The target is methylated-DNA--[protein]-cysteine S-methyltransferase from Actinomycetota.

Target sequence: MRVTRHAYEVDGWGVGELWIGDGRVVVAHDPPSAAASIPATAPRPETAPKGTPGAPTETLAMKSRREENGLVPELVQRLHRYFAGEPVSFADVPLDEEWGSPFRAALAGALRSVPWGQTVSYGELSARAGRQRAARAAGTFCAENRFSLFLPCHRVVSAGGIGGYGELGTEYKRRLLALEGTTL

Starting nanobody, numbered sequentially: QVQLVESGGRLVQTGGSLRLSCAASGDTSSITRSGWFRQAPGKEREFVAAIMSRSTKKYYADSVAGRFTISRDNAKNTVALQMNSLKPEDTAIYYCAAKVRLSDGGFYTYWGQGTQVTVSS

Predicted complex (target, then binder):
């Protein structure tokens, strides 16, 4: 599959990136993060020309693409609206899906159905996918998600809350939920 | 943490072939995406190819599609780039990259040191 990469910036959140396959489908979405923009804290190629962390992604992707009319500009506008707090739906976004099993496909369908401003537990997600008591499998599925926001894994929580503090990424998930009007 | 080491860069003639290898070590189980990028003199770093950890699909930039093949050997924790029908425009430093998903949040990308590929006319 031929892929182009498209960086976008969200003030107060950082730099996100869309990977678009054959001009038609989202291959991956990396949501805006300050960690994704921290490349500037690592040695640059001129000071450490071999393999240093932190190369920016936005400039490489945006300059190589000419045929992706409509999809990318519209998705970026929708993403900006989402981060402004609007109840935006991504349910129509074409994803480059490959689930590998009927159960994982059912998890994807169930997860995609969780609307803006709502949450489900990992146990409830697995039950909706046809397997009672498969919360750990639902958690693994969410951890492997490459379609952030379009496949809304941030809306899946533990039965007792978000799962605690101290893990990197828990605060990002909390910010997304707060943006959607959800308090845990 | 993840460490990446590229190898196999050298001088080759136009129309030639070359295989790059990237060895990954450390916490490799957290890698969601592996790929190759390149930077030519006076140009910005550009995407070349990628493979996802849970996917059979392979992803390429338009400039290399049909000429380059990315592959993965999970037993050796290596990602390779087979480069065929090489052109002078493929001359660059080639970087291996691995992206890890942080717990329910953002991403972080590890980079190798780079390996020089030079294609002579």
């Amino acid at each position: 599959m031929r892929v182009t990469r498209h960086a976008y910036e969200v003030d107060g959140w950082g730099v996100g990136e869309l990977w678009i396959g054959d001009g038609r489908v989202v291959v991956a979405h990396d949501p805006p993060s300050a960690a994704a923009s921290i490349p500037a804290t690592a040695p640059r190629p001129e000071t450490a020309p071999k393999g240093t962390p932190g190369a920016p992604t936005e400039t490489l992707a945006m300059k190589s693409r000419r045929e992706e009319n409509g999809l990318v500009p519209e998705l970026v506008q929708r993403l900006h609206r989402y981060f402004a707090g609007e109840p935006v739906s991504f349910a129509d976004v074409p994803l480059d899906e490959e689930w590998g099993s009927p159960f994982r496909a059912a998890l994807a369908g169930a997860l995609r159905s969780v609307p803006w401003g709502q949450t489900v537990s990992y146990g409830e997600l697995s039950a909706r996918a046809g397997r009672q008591r498969a919360a750990r499998a639902a958690g693994t599925f969410c951890a492997e998600n490459r379609f952030s926001l379009f496949l809304p894994c941030h809306r899946v929580v533990s039965a007792g809350g978000i799962g605690g503090y101290g893990e990197l990424g828990t605060e990002y998930k909390r910010r997304l939920l707060a943006l959607e009007g959800t308090t845990l | 943490q993840v460490q990446l080491v590229e190898s196999g860069g050298r001088l080759v003639q136009t129309g030639g072939s070359l295989r790059l290898s990237c060895a990954a070590s450390g916490d490799t189980s957290s890698i969601t995406r592996s790929g190759w990028f390149r930077q030519a003199p006076g140009k910005e770093r550009e995407f070349v190819a990628a493979i996802m950890s849970r996917s059979t699909k392979k992803y390429y930039a338009d400039s290399v599609a049909g000429r380059f093949t990315i592959s993965r050997d999970n037993a050796k924790n290596t990602v390779a780039l087979q480069m065929n029908s090489l052109k002078p425009e493929d001359t660059a430093i080639y970087y291996c990259a691995a992206k890890v998903r942080l717990s329910d949040g953002g991403f972080y990308t590890y980079w190798g040191q780079g390996t020089q590929v030079t294609v002579s006319s």

All structures and outcomes here are computed predictions, and none has been tested experimentally.

Q: In the first round, what happens when the binder's tyrosine 59 goes to phenylalanine in CDR2, and glycine 106 to proline in CDR3?

A: Predicted affinity is higher, and the pair becomes the baseline. The pose shifts. Phe59 still rests against the target's Met1, Val3 and Val27 but cannot hydrogen bond to Asp96. Pro106 meets the target's Ser33 and Tyr172, where glycine had no lasting contact. This round alone cannot divide the credit.

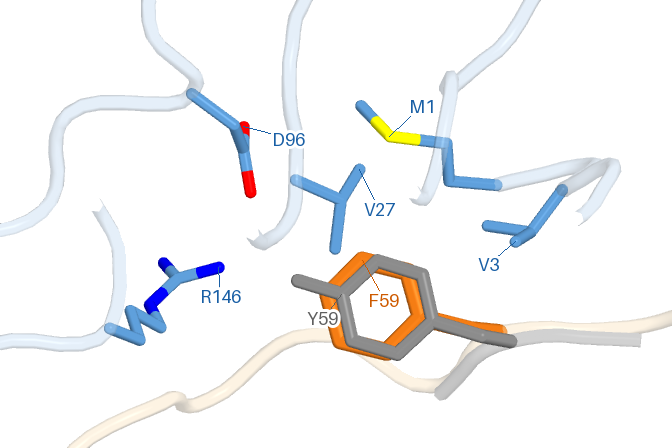
Tyrosine 59 to phenylalanine, with the old side chain gray, the new one orange, and target residues including Met1, Val3, Val27 and Asp96 blue. These views use one predicted model apiece and draw its polar contacts as dashes; the text follows the consensus of the predictions, so the two can differ.

Q: What about taking phenylalanine 59 back to tyrosine?

A: This is expected to enhance affinity, and it is carried forward. The pose adjusts, and the hydroxyl regains the target's Asp96 while the ring keeps its hydrophobic neighbors. Only Pro106 now differs from the start, so the proline accounts for the earlier gain, perhaps by stiffening CDR3.

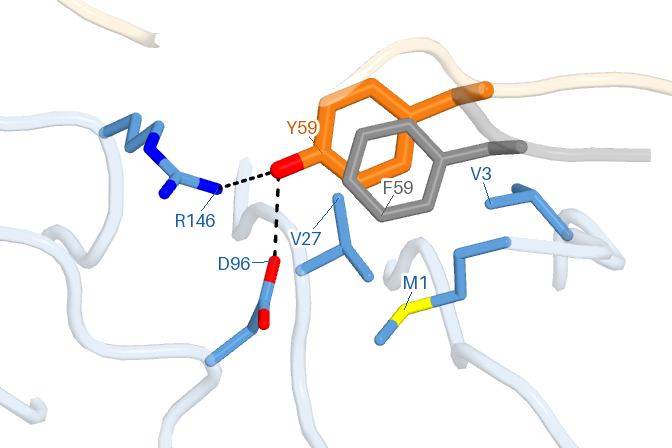
Phenylalanine 59 to tyrosine, near the target's Met1, Val3, Val27 and Asp96.

Q: What does aspartate 104 to glycine do in CDR3?

A: The design is predicted to bind more tightly and becomes the baseline. A salt bridge to the target's Lys173 goes, and glycine only grazes Asp30, Pro31, Ser33 and Leu168. In the shifted pose, however, the binder's Val100 and Arg101 engage the target's Glu167, and Leu102 reaches Ala143. A small, flexible, uncharged residue probably lets the loop settle near these acidic groups.

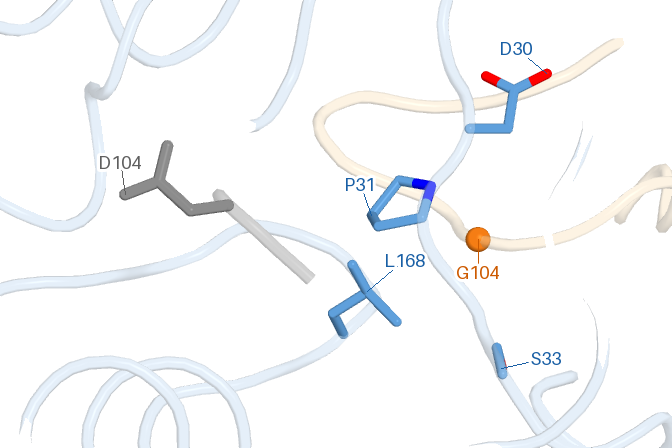
Aspartate 104 to glycine by the target's Asp30, Pro31, Ser33 and Leu168, with the old binder laid onto the new pose.

Q: How does lysine 99 to tyrosine fare, also in CDR3?

A: Predicted affinity is lower, so Lys99 stays. Lysine forms a salt bridge with the target's Asp30, whereas the uncharged ring leans on Trp19. The pose moves, and the binder's Val100 and Arg101 release the target's Glu167, which may add to the cost.

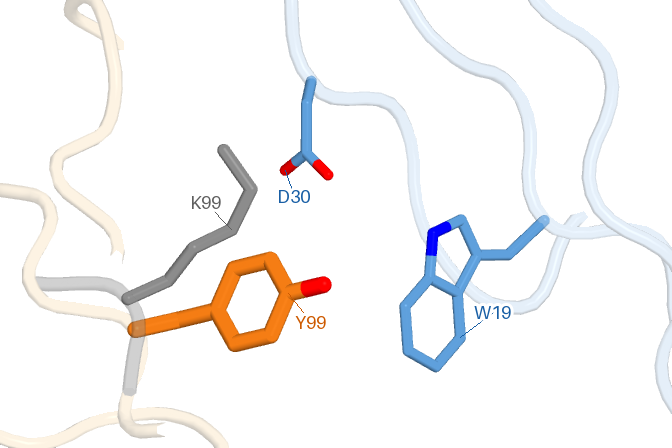
Lysine 99 to tyrosine, beside the target's Trp19 and Asp30.

Q: And leucine 102 to tyrosine, in the same loop?

A: Predicted affinity is about the same, and the baseline stands. Both residues lie against the target's Ala143, Cys153, Tyr165 and Gly166. Tyrosine adds Cys142 and a hydrogen bond to the Ala143 backbone, but loses a backbone bond to Glu167. The site seems to accept a ring without rewarding it.

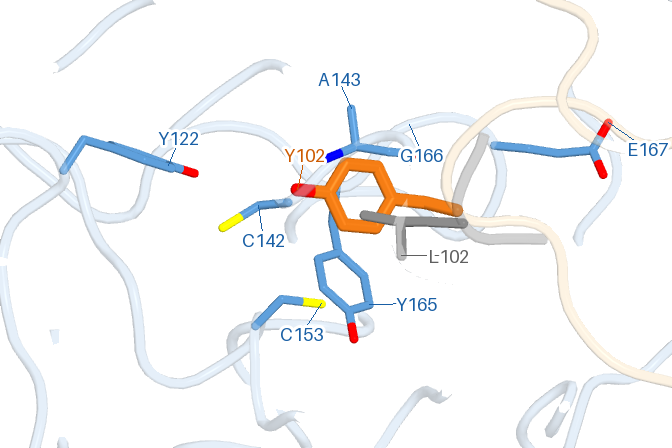
Leucine 102 to tyrosine, among the target's Cys142, Ala143, Cys153 and Tyr165.

Q: Next door, what comes of arginine 101 to valine?

A: Little change in affinity is expected, and the swap is dropped. Valine preserves both the contact with the target's Ala143 and the backbone hydrogen bond to Glu167. Neither appears to need arginine's charge.

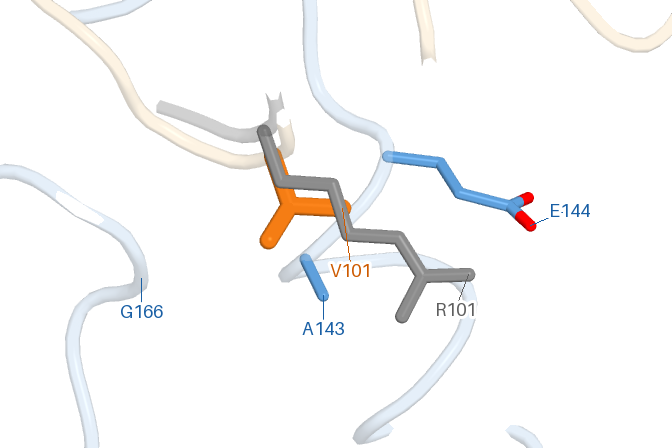
Arginine 101 to valine, near the target's Ala143, Glu144 and Gly166.

Q: In CDR2, what follows from lysine 57 to histidine?

A: The design is predicted to bind about as tightly, so Lys57 remains. Its salt bridge with the target's Asp96 gives way to a hydrogen bond, and histidine also touches Glu98. This acidic loop apparently accepts either polar partner.

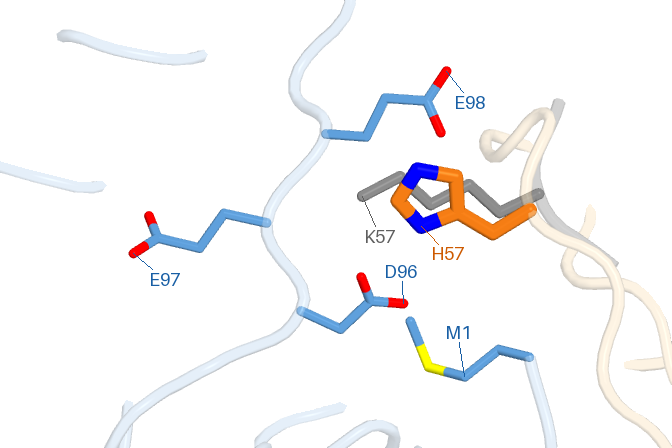
Lysine 57 to histidine, beside the target's Asp96, Glu97 and Glu98.

Q: What about arginine 33 to lysine in CDR1?

A: Predicted affinity is far lower, and Arg33 is retained. Both side chains lie on the target's Trp19 and pair with Asp30, so their own contacts do not explain the drop. Elsewhere, the binder's Lys99 loses its bridge to Asp30, and Leu102 and Phe107 each lose a contact. Arginine's broad, flat tip may organize this region in a way lysine cannot.

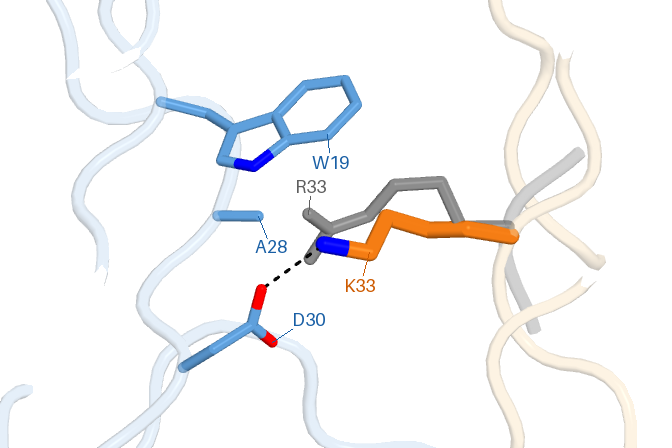
Arginine 33 to lysine, by the target's Trp19, Ala28 and Asp30.

Q: Does lysine 58 to phenylalanine matter in CDR2?

A: Predicted affinity hardly moves, and the baseline holds. This position bonds to the target's Met1 from backbone to backbone, which either residue can do.

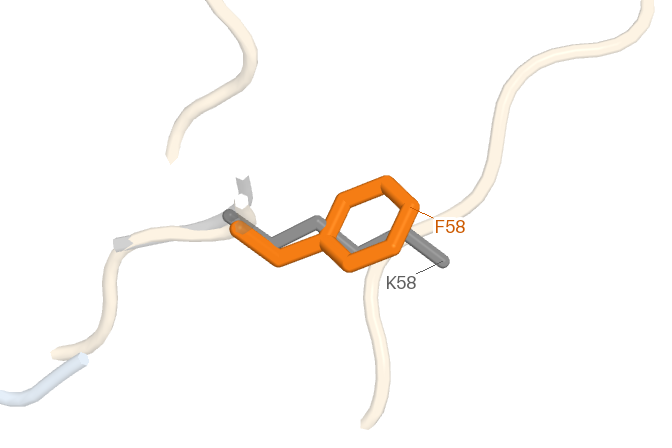
Lysine 58 to phenylalanine, with no target residue close enough to draw.

Q: At the end of CDR3, how do threonine 109 to glutamine and tyrosine 110 to phenylalanine fare?

A: Together they leave predicted affinity much as it is, and neither is kept. Thr109 hydrogen bonds to the target's Glu167, while glutamine only brushes it and Ala42. Neither ring at 110 makes lasting contact. The binder's Lys99 also loses its salt bridge, so that loss alone probably cannot explain the earlier drops.

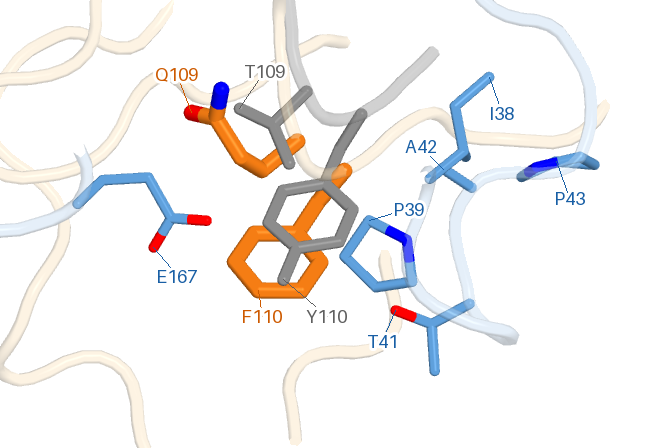
Threonine 109 to glutamine and tyrosine 110 to phenylalanine, near the target's Ala42 and Glu167.

Q: What happens with arginine 54 to threonine in CDR2?

A: Similar affinity is predicted, and Arg54 stays. Arginine pairs with the target's Glu144 but sits close to the like charge of its Arg104. In a shifted pose, threonine still touches Glu144 and hydrogen bonds to Arg146. The lost attraction and the relieved repulsion may cancel.

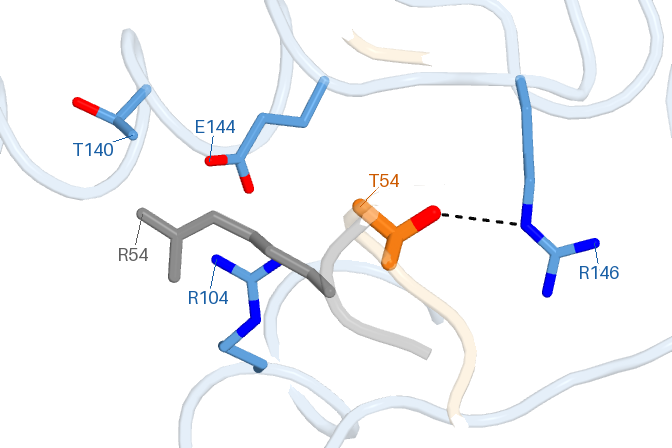
Arginine 54 to threonine, among the target's Arg104, Glu144 and Arg146.

Q: What if CDR3 takes both leucine 102 to isoleucine and glycine 104 to valine?

A: The pair is expected to reduce affinity and is set aside. Valine presses on the target's Pro31, Ser33 and Leu168, but the pose shifts, and isoleucine loses Cys153, Gly166 and the backbone bonds to Glu167 and Leu168. Both new residues branch near the backbone and could distort the loop, though neither is tested alone.

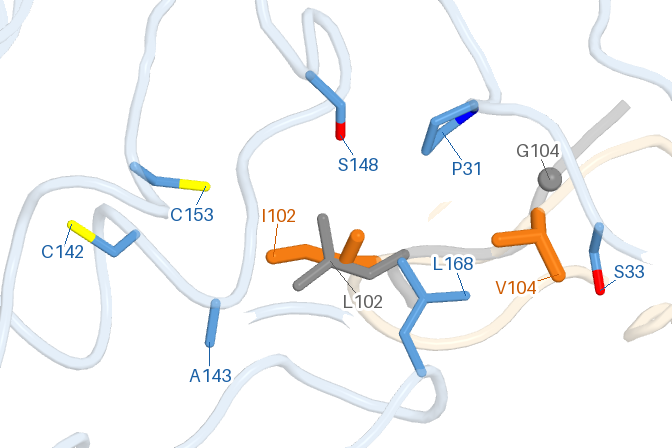
Leucine 102 to isoleucine and glycine 104 to valine, near the target's Pro31, Ser33, Ala143, Cys153 and Leu168.

Q: And tyrosine 59 to tryptophan in CDR2, with threonine 109 to glutamine in CDR3?

A: This design is predicted to bind much more weakly, leaving the baseline in place. Tryptophan keeps the target's Met1, Val3 and Val27 and reaches Arg146, but loses the Asp96 bond. Gln109 touches the target's Glu167 without bonding, and the shifted pose pulls the binder's Met52 off the target's Trp19. Since Gln109 was tolerated in another pair, the bulkier ring is the likelier cause.

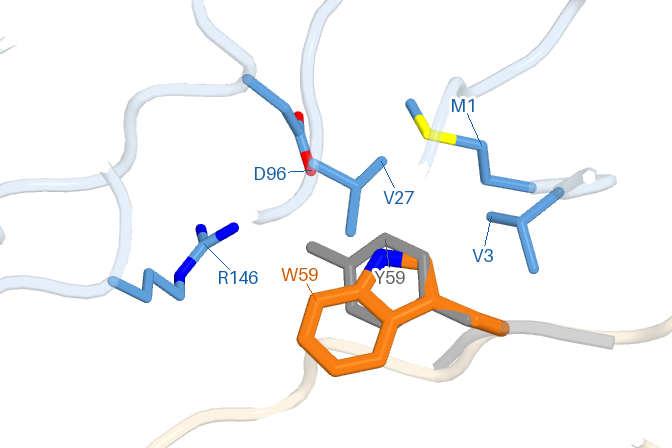
Tyrosine 59 to tryptophan, by the target's Met1, Val3, Val27, Asp96 and Arg146.

Q: What comes of arginine 54 to histidine in CDR2, with glycine 105 to valine in CDR3?

A: Predicted affinity is much lower, and both swaps are dropped. Histidine replaces the salt bridge to the target's Glu144 with a hydrogen bond. Valine loses glycine's backbone bond to the target's Pro31 and just skims Ser37, while the pose shifts and the binder's Val100 and Arg101 leave the target's Glu167. Position 54 tolerates threonine, so suspicion falls on Val105, without proof.

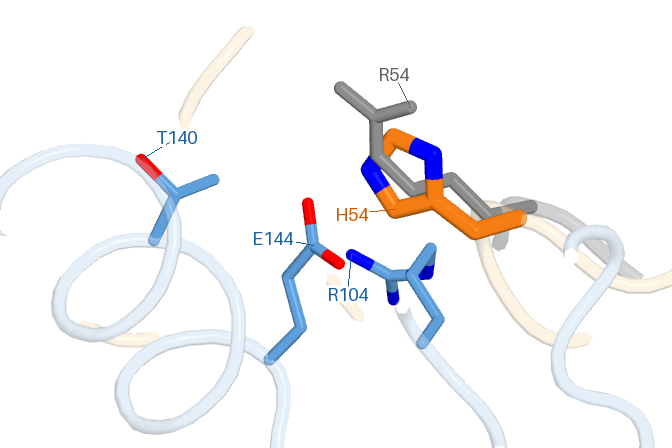
Arginine 54 to histidine, near the target's Arg104, Thr140 and Glu144.

Q: What does phenylalanine 107 to tyrosine do in CDR3?

A: Expected affinity is essentially unchanged, so Phe107 remains. Either ring covers the target's Ala34 and Ala35, and the added hydroxyl finds no bonding partner on the target.

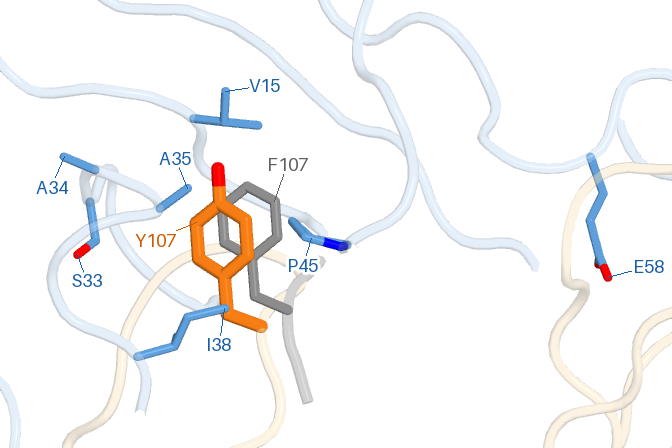
Phenylalanine 107 to tyrosine, beside the target's Ala34, Ala35 and Ile38.

Q: How about threonine 56 to glycine in CDR2?

A: The swap is expected to reduce affinity sharply and is not kept. Threonine holds the target's Glu98 through both side chain and backbone, whereas glycine makes no lasting contact. The pose shifts, and the binder's Arg33, Ala50 and Met52 all leave the target's Trp19, suggesting that Thr56 anchors more than its own patch.

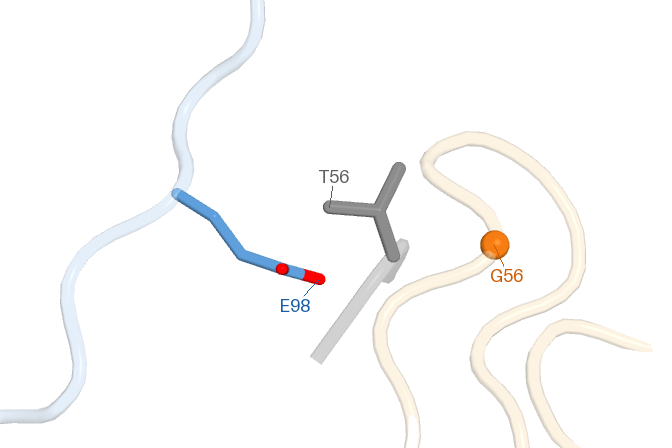
Threonine 56 to glycine, next to the target's Glu98.

Q: And tyrosine 59 to threonine, in the same loop?

A: Predicted affinity is far lower, and Tyr59 stays. No reliable pose emerges, so the new contacts are unknown. Threonine has a hydroxyl but is probably too short to cover the target's Met1, Val3 and Val27 or reach Asp96 as tyrosine does.

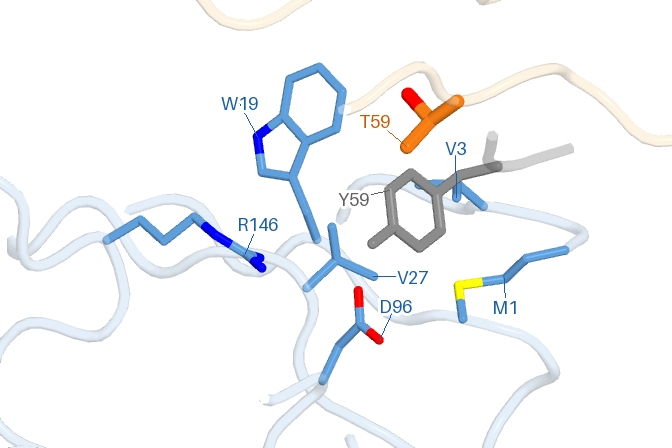
Tyrosine 59 to threonine, with the target's Met1, Val3, Val27 and Asp96.

The best design is the baseline from round three, carrying glycine 106 to proline and aspartate 104 to glycine. It is predicted to bind far more tightly than the start, with a confidently modelled interface in which Pro106 now rests on the target's Val15 and Glu17.

Final nanobody: QVQLVESGGRLVQTGGSLRLSCAASGDTSSITRSGWFRQAPGKEREFVAAIMSRSTKKYYADSVAGRFTISRDNAKNTVALQMNSLKPEDTAIYYCAAKVRLSGGPFYTYWGQGTQVTVSS

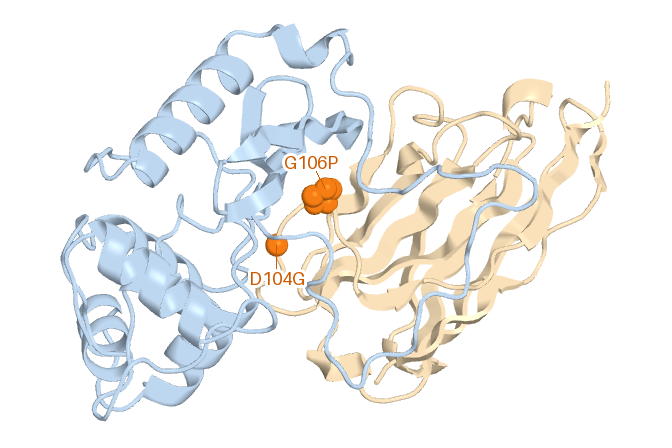
The final complex, with the target pale blue, the binder pale orange and the side chains that differ from the start as orange spheres.

The predictions favor a binder with arginine at 33 and lysine at 99 facing the target's Asp30, and threonine at 56 holding its Glu98. At binder position 59 they favor tyrosine, which both covers the target's hydrophobic strand residues and bonds to Asp96. In CDR3, they favor glycines at 104 and 105, proline at 106, and leucine or tyrosine at 102, with the backbone bonded to the target's loop at Glu167 and Leu168. Binder positions 54, 57, 58, 101, 107, 109 and 110 each tolerate a substitute without gain. The changes to avoid are lysine at 33, tyrosine at 99, glycine at 56, aspartate at 104 and the other residues tried at 59. On the weaker evidence of paired swaps, the predictions also disfavor isoleucine at 102 and valine at 104 or 105.